A lysine in a loop just past a short helix puts a positive charge at one edge of this site, whose neighbouring helix is rich in acidic side chains. The target is a HigA-family addiction module antidote protein from Gammaproteobacteria, possibly just one domain of it, and the binder is an antibody Fv.

Target: MTMINPPHPGGLIAEYLEDYGVSLRALARDLDVSPSALSKVATGKTAISPDMALRLEAGLGIAARLWLAMQAAYDLSRARAVLDLSRVVPSPHTHNALTH

Starting binder: VH: QVQLVQSGAEVKKPGSSVKVSCKASGGTSNRMNVSWVRQAPGQGLEWMGGITQTVDDINYAQKFQGRVTITADESTSTAYMELSSLRSEDTAVYYCARMKRSRSSGGSGNIISFDIWGQGTTVTVSS VL: QSALTQPASVSASPGQSITISCTGTSSDVGRLQYVSWYQQHPGKAPKLLIFDVSRRASGVSHRFSGSKSGNTASLTISGLQAEDEADYYCSSLAGPGIWVFGTGTKVTVL

The predicted pose of the binder on its target:
């Protein structure tokens, strides 16, 4: 089922810290990042970069590609909510080619 | 059964500061994840700011930026809200409320609600 | 807009249903995201009724239900009872770590 309003993937980090009683500073140390950088990702103030996704894979065991896919889904959901596409002109070539 | 117990009522002069405390009891975690919400007489609820110790994050509503300071002491499970340069318009009941994290089915746990509220602290600012 | 707009008051007779609207801006991240509803009786702290648009908090009557369509969230109280006479507030995420409450609705049971 496609999520209509996907949550920011940083919520998984916040949930981990809460569920296991791990401090943000301890996890940041284990991931070799600053506490500020980890906090901004966990709160959704910054996107998960490929660098961070690889660190999260190594540290938490969740694949980097999954972190990036969740970030992309979140970003697209936000963009669809605000972006005006009414002036975009569909290509007549791609419609005819792809439907056949 | 987590409870939030706030400090007692205060009467203040304009231009002074007030610091209200909010102590959590009955929980297993010393981390304070709370928002501060005020309500002037006969008025609605107004979010002032919040502290989320789980992720080392503090945020303030723009209206209060520069006048409000929110802190917490994990060792005592107590959060504080200090409002400076008080005016008569700051006369209100001040609540602390716990920010509870929840997840939807298959979600990441980004859902936040204010599930437990303190009893409120009346602050009266008069000359 | 920093506040969510609600009707100032709604009234109905016991046993009837009412719906309270909560309308926000259409353009912001967190626009009506994670909508919650709170009940407040006079002199009391608010009480959580509904979170994440439609999920009831523990111990809340099934007479309370929540929904959302577009930029409007709704709280429905079915089978209205005298104890439902209170003020009701919605809340929503307005940005990362930033929350906003609605203007509030006074419910009167006739």

All structures and binding changes here come from computation, and none has been measured. HC and LC mark the binder's heavy and light chains, numbered sequentially rather than by an antibody scheme. Each variant is compared with the template, the best design up to that point.

At the start, HC CDR-H2 reaches the target's Lys45, Thr43 and Leu24, while CDR-H3 meets its Glu15, Glu18 and the stretch around Pro7. The LC touches the target's Asn5 and Lys45.

## Variant 1: two HC loops

HC D57E/S108L lengthens an aspartate that rests on target Thr43 and forms a salt bridge with Lys45, and enlarges a serine lying against target Pro7. For this variant, predicted binding deteriorates. No reliable pose emerges, so the new contacts are unknown. Glutamate keeps the charge but may hold it too far out, although the leucine could equally be responsible.

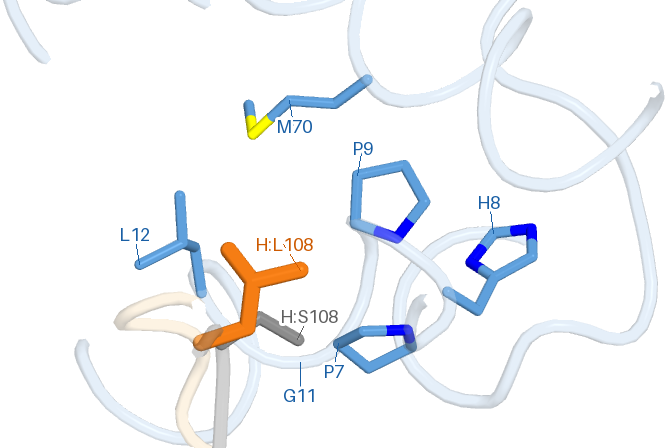
HC S108L near target Pro7, His8 and Leu12, with the old side chain gray, the new one orange and target residues blue. Throughout, dashed lines are the polar contacts of just the one model drawn; only those that persist from model to model count as bonds in the text.

## Variant 2: HC 56 and LC 33

HC D56E and LC Q33K replace residues that lie against target Leu24 and Asn5, respectively. Probably, the pair leaves the binder holding the target far less tightly, and the model cannot place it with confidence. Either the longer acid or the added positive charge could be the cause.

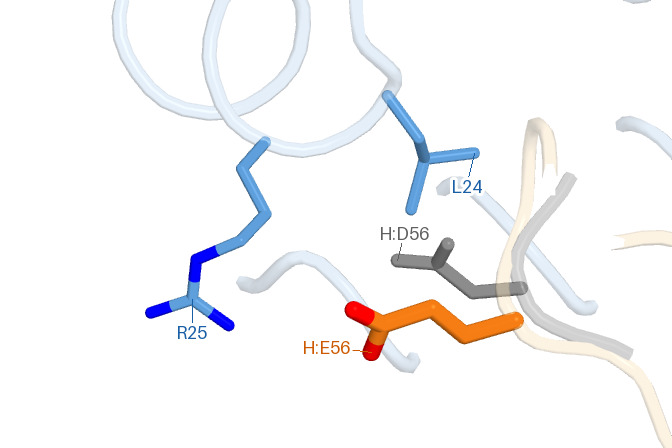
HC D56E beside target Leu24 and Arg25.

## Variant 3: an arginine in CDR-L1

LC R31N shortens and neutralizes a side chain that only grazes target Ala81. The prediction is that it strengthens binding, and this variant becomes the template. The asparagine brushes target Asn5 and Ala81, too lightly to explain the gain. Perhaps a long, positively charged side chain is a mild burden here.

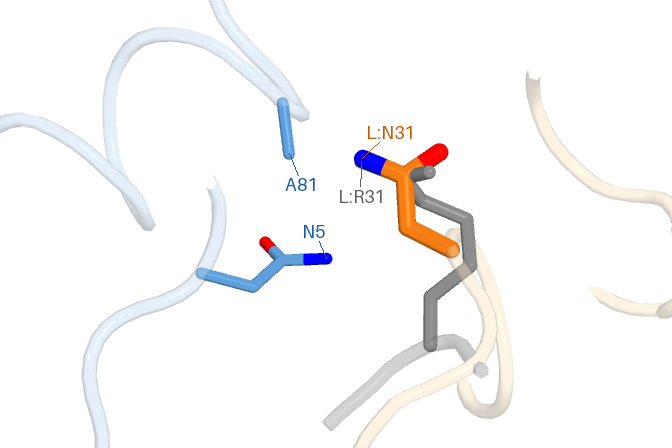
LC R31N with target Asn5 and Ala81.

## Variant 4: three hydrophobic side chains

HC N59W replaces a hydrogen-bond partner of target Lys45. With it comes LC N31L/Y34V, changing the new asparagine and a tyrosine that sits against target Pro7. In the model, the set appears highly detrimental to binding and yields no dependable pose. Tryptophan lacks the amide oxygen that can accept a hydrogen bond from lysine, a plausible cause, but the LC mutations may contribute.

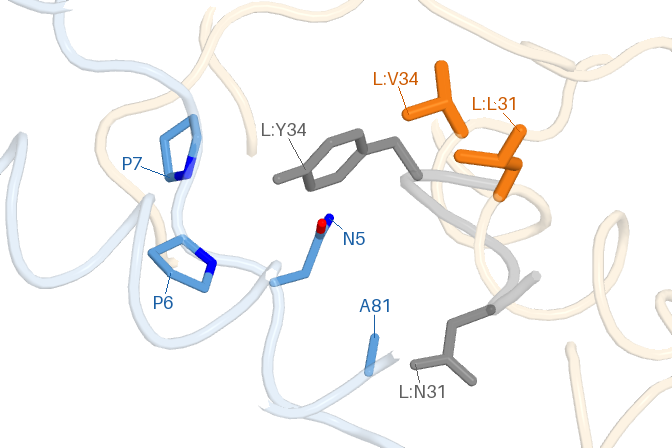
LC Y34V and N31L near target Asn5, Pro7 and Ala81.

## Variant 5: CDR-H1 and CDR-H2

In HC R31I/D57Y/I58F, the old Arg31 hydrogen-bonds to the target backbone at Leu17, Gly21 and Val22. HC Asp57 pairs with target Lys45, which HC Ile58 just skims. The way I read the prediction, this is a large loss for binding, with the binder's position left uncertain. Arginine suits the backbone carbonyls exposed where a helix ends, and isoleucine's side chain cannot donate to them. The salt bridge is given up too, so the blame cannot be divided.

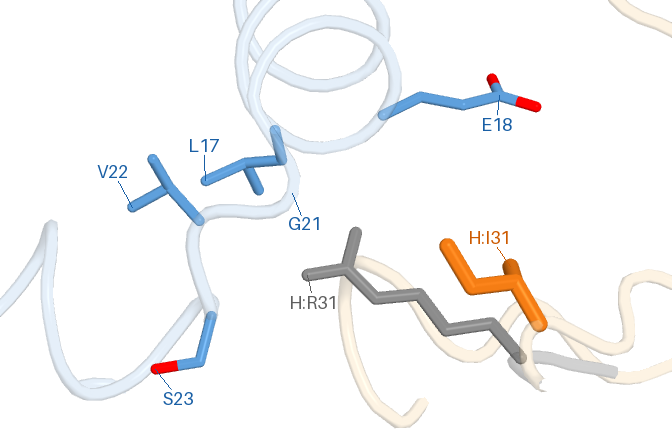
HC R31I beside target Leu17, Gly21 and Val22.

## Variant 6: HC 59 and HC 109

HC N59R/G109S changes the asparagine bonded to target Lys45 and a glycine in faint contact with target Pro7, His8 and Leu12. With these in place, the modelled binder falls far short of the template and finds no convincing pose. Arginine may repel the lysine, and serine may crowd a spot where glycine has no side chain.

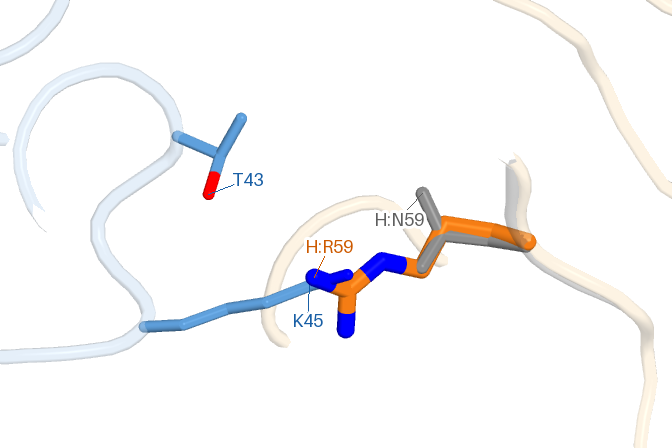
HC N59R near target Thr43 and Lys45.

## Variant 7: serine at HC 57

HC D57S changes only the aspartate that meets target Thr43 and Lys45. For the D57S variant, binding is predicted to deteriorate sharply, and no trustworthy complex forms. With a single mutation, the loss belongs to this position. Serine is small and polar, so crowding is unlikely, and the missing salt bridge is the natural explanation.

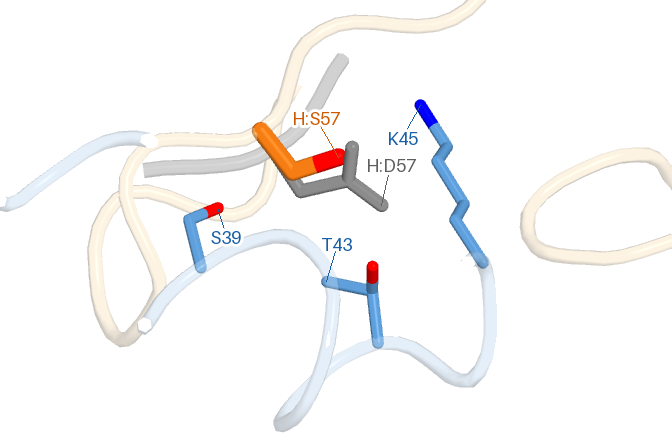
HC D57S with target Ser39, Thr43 and Lys45.

## Variant 8: three phenylalanines

HC D57F/N59F replaces both polar partners of target Lys45, while LC L32F alters a residue with no lasting target contact. These mutations probably leave the binder much less tightly bound, and the computed pose is unreliable. Aromatic rings can attract a cation, but here they seem a poor substitute for a carboxylate and an amide.

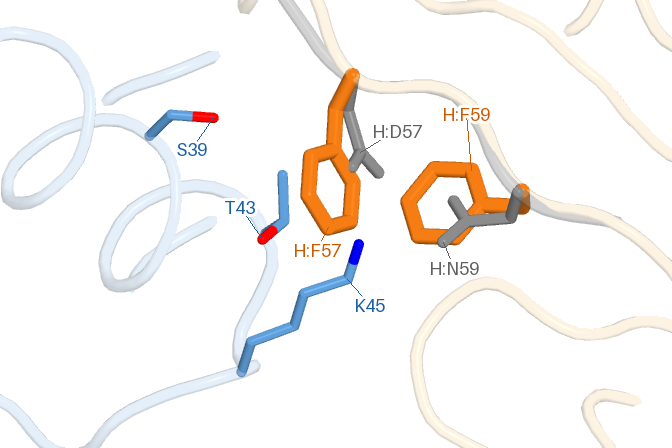
HC D57F and N59F near target Thr43 and Lys45.

## Variant 9: three HC loops

HC R31T/D57Q/G106F changes the arginine bonded to the target backbone, the aspartate paired with target Lys45, and a glycine that grazes target Met3. The computed verdict is greatly weakened binding, with no settled pose. Threonine is probably too short to replace arginine, and glutamine has no charge to offer the lysine. Neither effect can be separated from that of the phenylalanine.

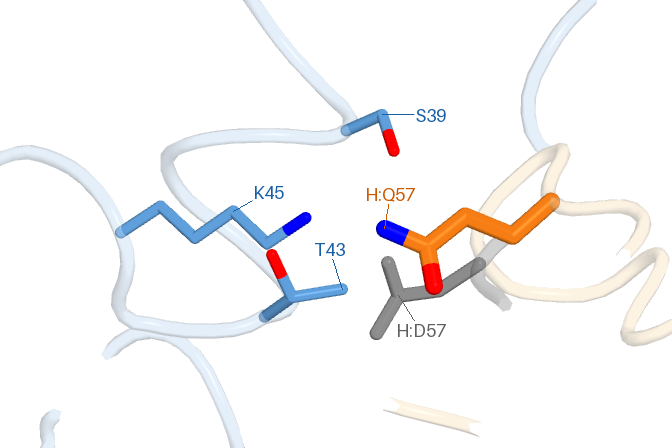
HC D57Q with target Ser39, Thr43 and Lys45.

## Variant 10: two arginines and a glutamine

HC R31N/R101K is combined with LC Q33E. Besides the backbone-binding HC Arg31, this changes HC Arg101, which lies along target Ala14 and Glu15 and forms a salt bridge with Glu18. LC Gln33 by now only brushes target Asn5. The combination appears very harmful to predicted binding, and its contacts cannot be read reliably. Lysine retains the charge but lacks arginine's broad hydrogen-bonding group. Losing HC Arg31 might also be enough, though it is never tested alone.

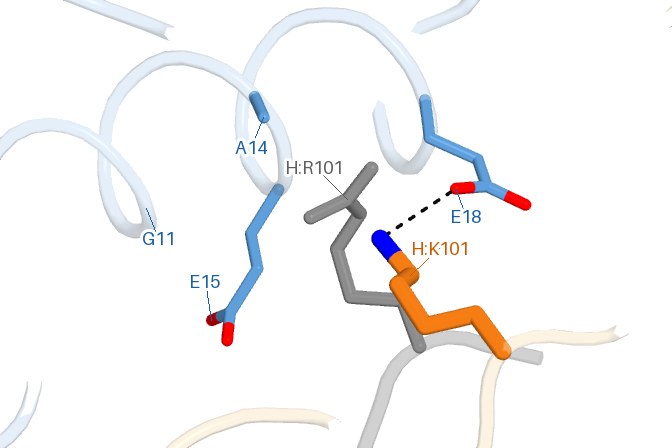
HC R101K near target Ala14, Glu15 and Glu18.

## Variant 11: neighbours in CDR-L1

LC Q33N/Y34F shortens the glutamine near target Asn5 and removes the hydroxyl from the tyrosine against target Pro7. As I see it, this is a gain for modelled binding, and the pair is carried into the template. LC Asn33 now nestles against target Asn5 and hydrogen-bonds to it, while LC Phe34 covers both Pro6 and Pro7. The shorter amide seems better placed, and a nonpolar ring suits prolines, but either mutation could supply the benefit.

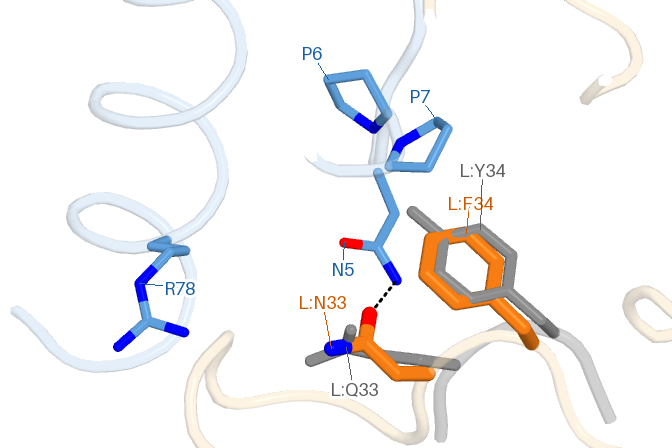
LC Q33N and Y34F beside target Asn5, Pro6 and Pro7.

## Variant 12: arginine at HC 109

HC G109R puts a long side chain on the glycine that skims target Pro7, His8 and Leu12. With G109R in place, the binder is expected to underperform the template badly. The arginine makes no stable target contact. Elsewhere, HC Asn33 loses a hydrogen bond to target Glu18, HC Thr54 leaves Leu17, and HC Arg103 leaves Leu12. These scattered losses suggest that the loop needs glycine's small size or flexibility, which would also fit the earlier serine variant.

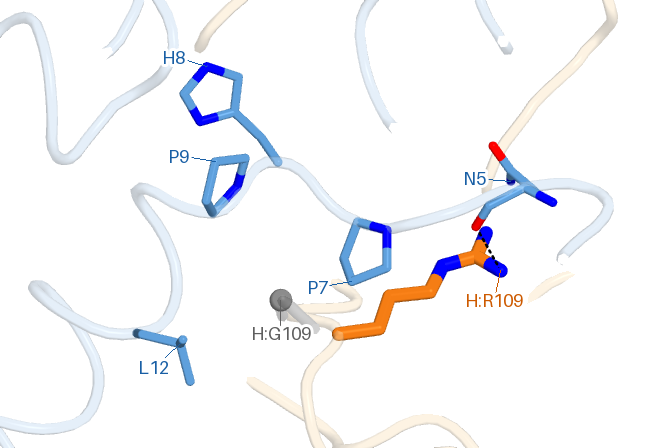
HC G109R near target Pro7, His8 and Leu12.

## Variant 13: HC 54, HC 56 and LC 29

HC T54W/D56L enlarges a threonine lying against target Leu17 and Glu18 and makes the aspartate beside target Leu24 hydrophobic. LC V29D changes a residue without regular target contact. For this variant, computed binding drops steeply, and the pose is indeterminate. Tryptophan may be too big for the space, or the new aspartate may disturb CDR-L1. Leucine looks a good match for target Leu24, but its own effect is hidden.

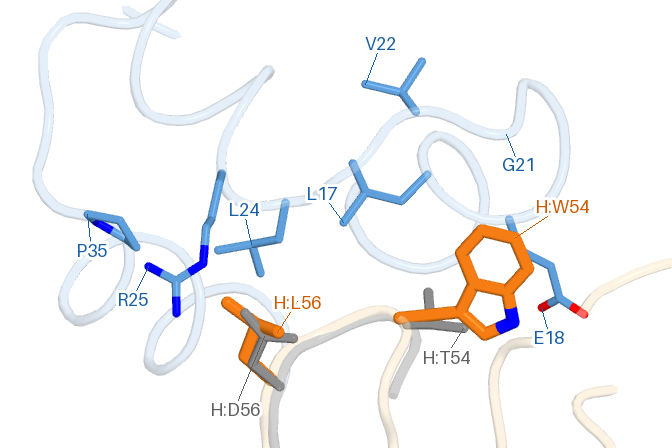
HC T54W and D56L near target Leu17, Glu18, Leu24 and Arg25.

## Variant 14: a lysine and a tyrosine

HC D56K reverses the charge next to target Leu24, and LC N33Y replaces the asparagine hydrogen-bonded to target Asn5. Probably, they leave the binder attached far more weakly, and the model offers no credible arrangement. Lysine might be repelled by the nearby target Arg25, although charge alone would not account for the earlier variant with glutamate here. Tyrosine may simply be too large to keep the hydrogen bond.

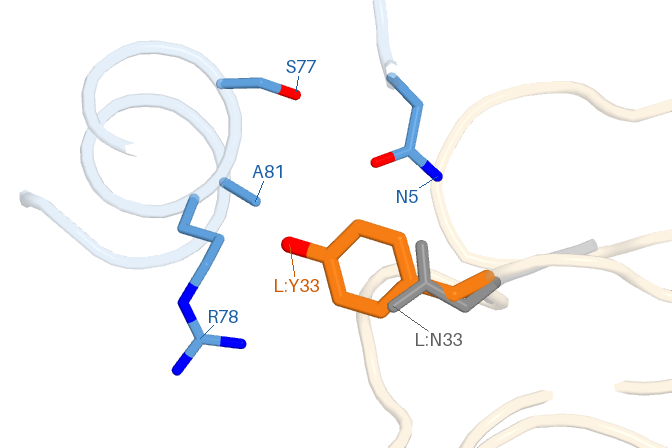
LC N33Y with target Asn5, Arg78 and Ala81.

## Variant 15: two acids and a leucine

HC T52D changes a residue with no persistent target contact. LC N31E/F34L replaces the asparagine grazing target Ala81 and the ring on target Pro6 and Pro7. The prediction for this set is stronger binding, and all three mutations enter the template.

LC Glu31 now rests against target Ala81, whereas HC Asp52 and LC Leu34 hold no consistent contact. HC Arg103 gains contact with target Glu15 and a salt bridge to Glu18, as HC Arg101 loses some packing against both. HC Thr54 shifts from target Leu17 to Ala14. The benefit may come from this resettling or from the glutamate, and no single mutation can be credited. The ring at LC 34 is evidently dispensable in this setting.

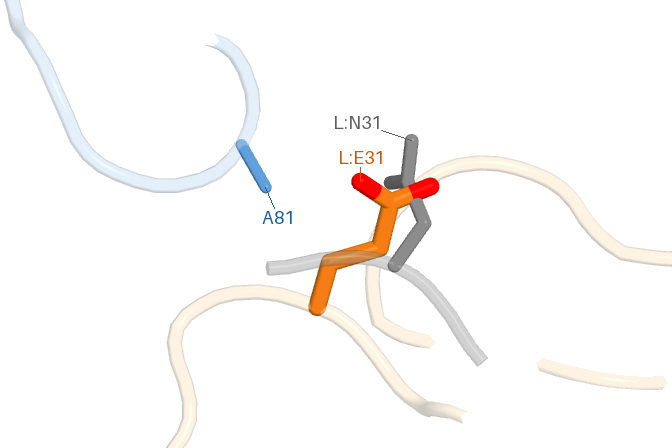
LC N31E beside target Ala81.

## Variant 16: CDR-L2

LC S54R replaces a serine that does not regularly touch the target. It appears inconsequential for predicted binding, and the template stays as it is. The arginine finds no lasting partner either, which probably explains the indifference.

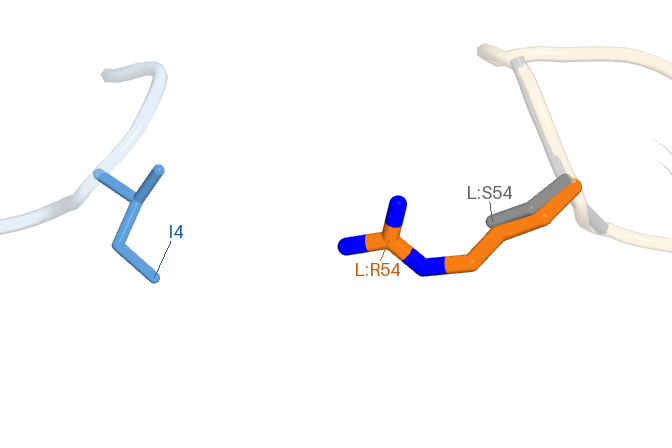
LC S54R near target Ile4.

## What the target wants

The best design is variant 15, which carries HC T52D and LC R31E/Q33N/Y34L relative to the start. It has a confidently modelled interface and is predicted to bind far better than the starting design.

Final binder: VH: QVQLVQSGAEVKKPGSSVKVSCKASGGTSNRMNVSWVRQAPGQGLEWMGGIDQTVDDINYAQKFQGRVTITADESTSTAYMELSSLRSEDTAVYYCARMKRSRSSGGSGNIISFDIWGQGTTVTVSS VL: QSALTQPASVSASPGQSITISCTGTSSDVGELNLVSWYQQHPGKAPKLLIFDVSRRASGVSHRFSGSKSGNTASLTISGLQAEDEADYYCSSLAGPGIWVFGTGTKVTVL

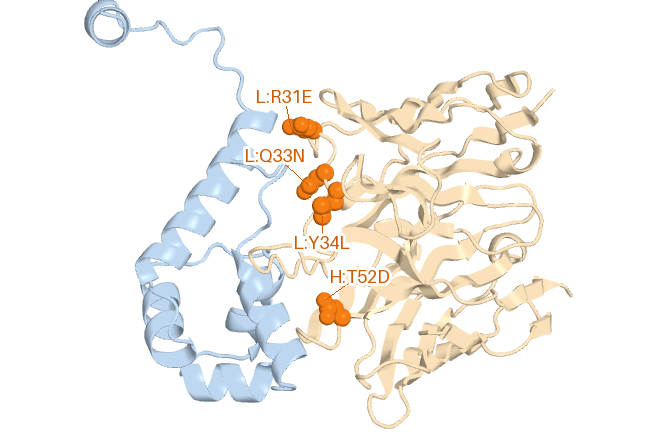
The final complex, with the target pale blue, the binder pale orange and side chains that differ from the start as orange spheres.

The predictions favor a short acid at HC 57 for target Lys45, supported by a hydrogen-bonding amide at HC 59. They also favor glycine at HC 109, beside HC Asn110, which hydrogen-bonds to target His8. Single mutations support keeping Asp57 and Gly109, while the case for Asn59 rests on combinations.

The modelled interface also uses arginines: HC 31 for the target backbone at Leu17 and Val22, and HC 101 and 103 for the acidic patch of Glu15, Glu18 and Asp19. Compact HC Thr54, Val55 and Asp56 fit against target Ala14, Thr43 and Leu24, respectively, and LC Pro96 sits against Gly44 and Lys45. Several of these are never varied, and the rest only in groups.

Every predicted gain involves CDR-L1, where asparagine or glutamate is preferred to arginine at LC 31. Asparagine at LC 33 accompanies a gain, although its hydrogen bond is not among the final design's main contacts. On this evidence, avoid removing the charge opposite target Lys45, shortening HC Arg31, or adding bulk at HC 109 and the contact positions of CDR-H2.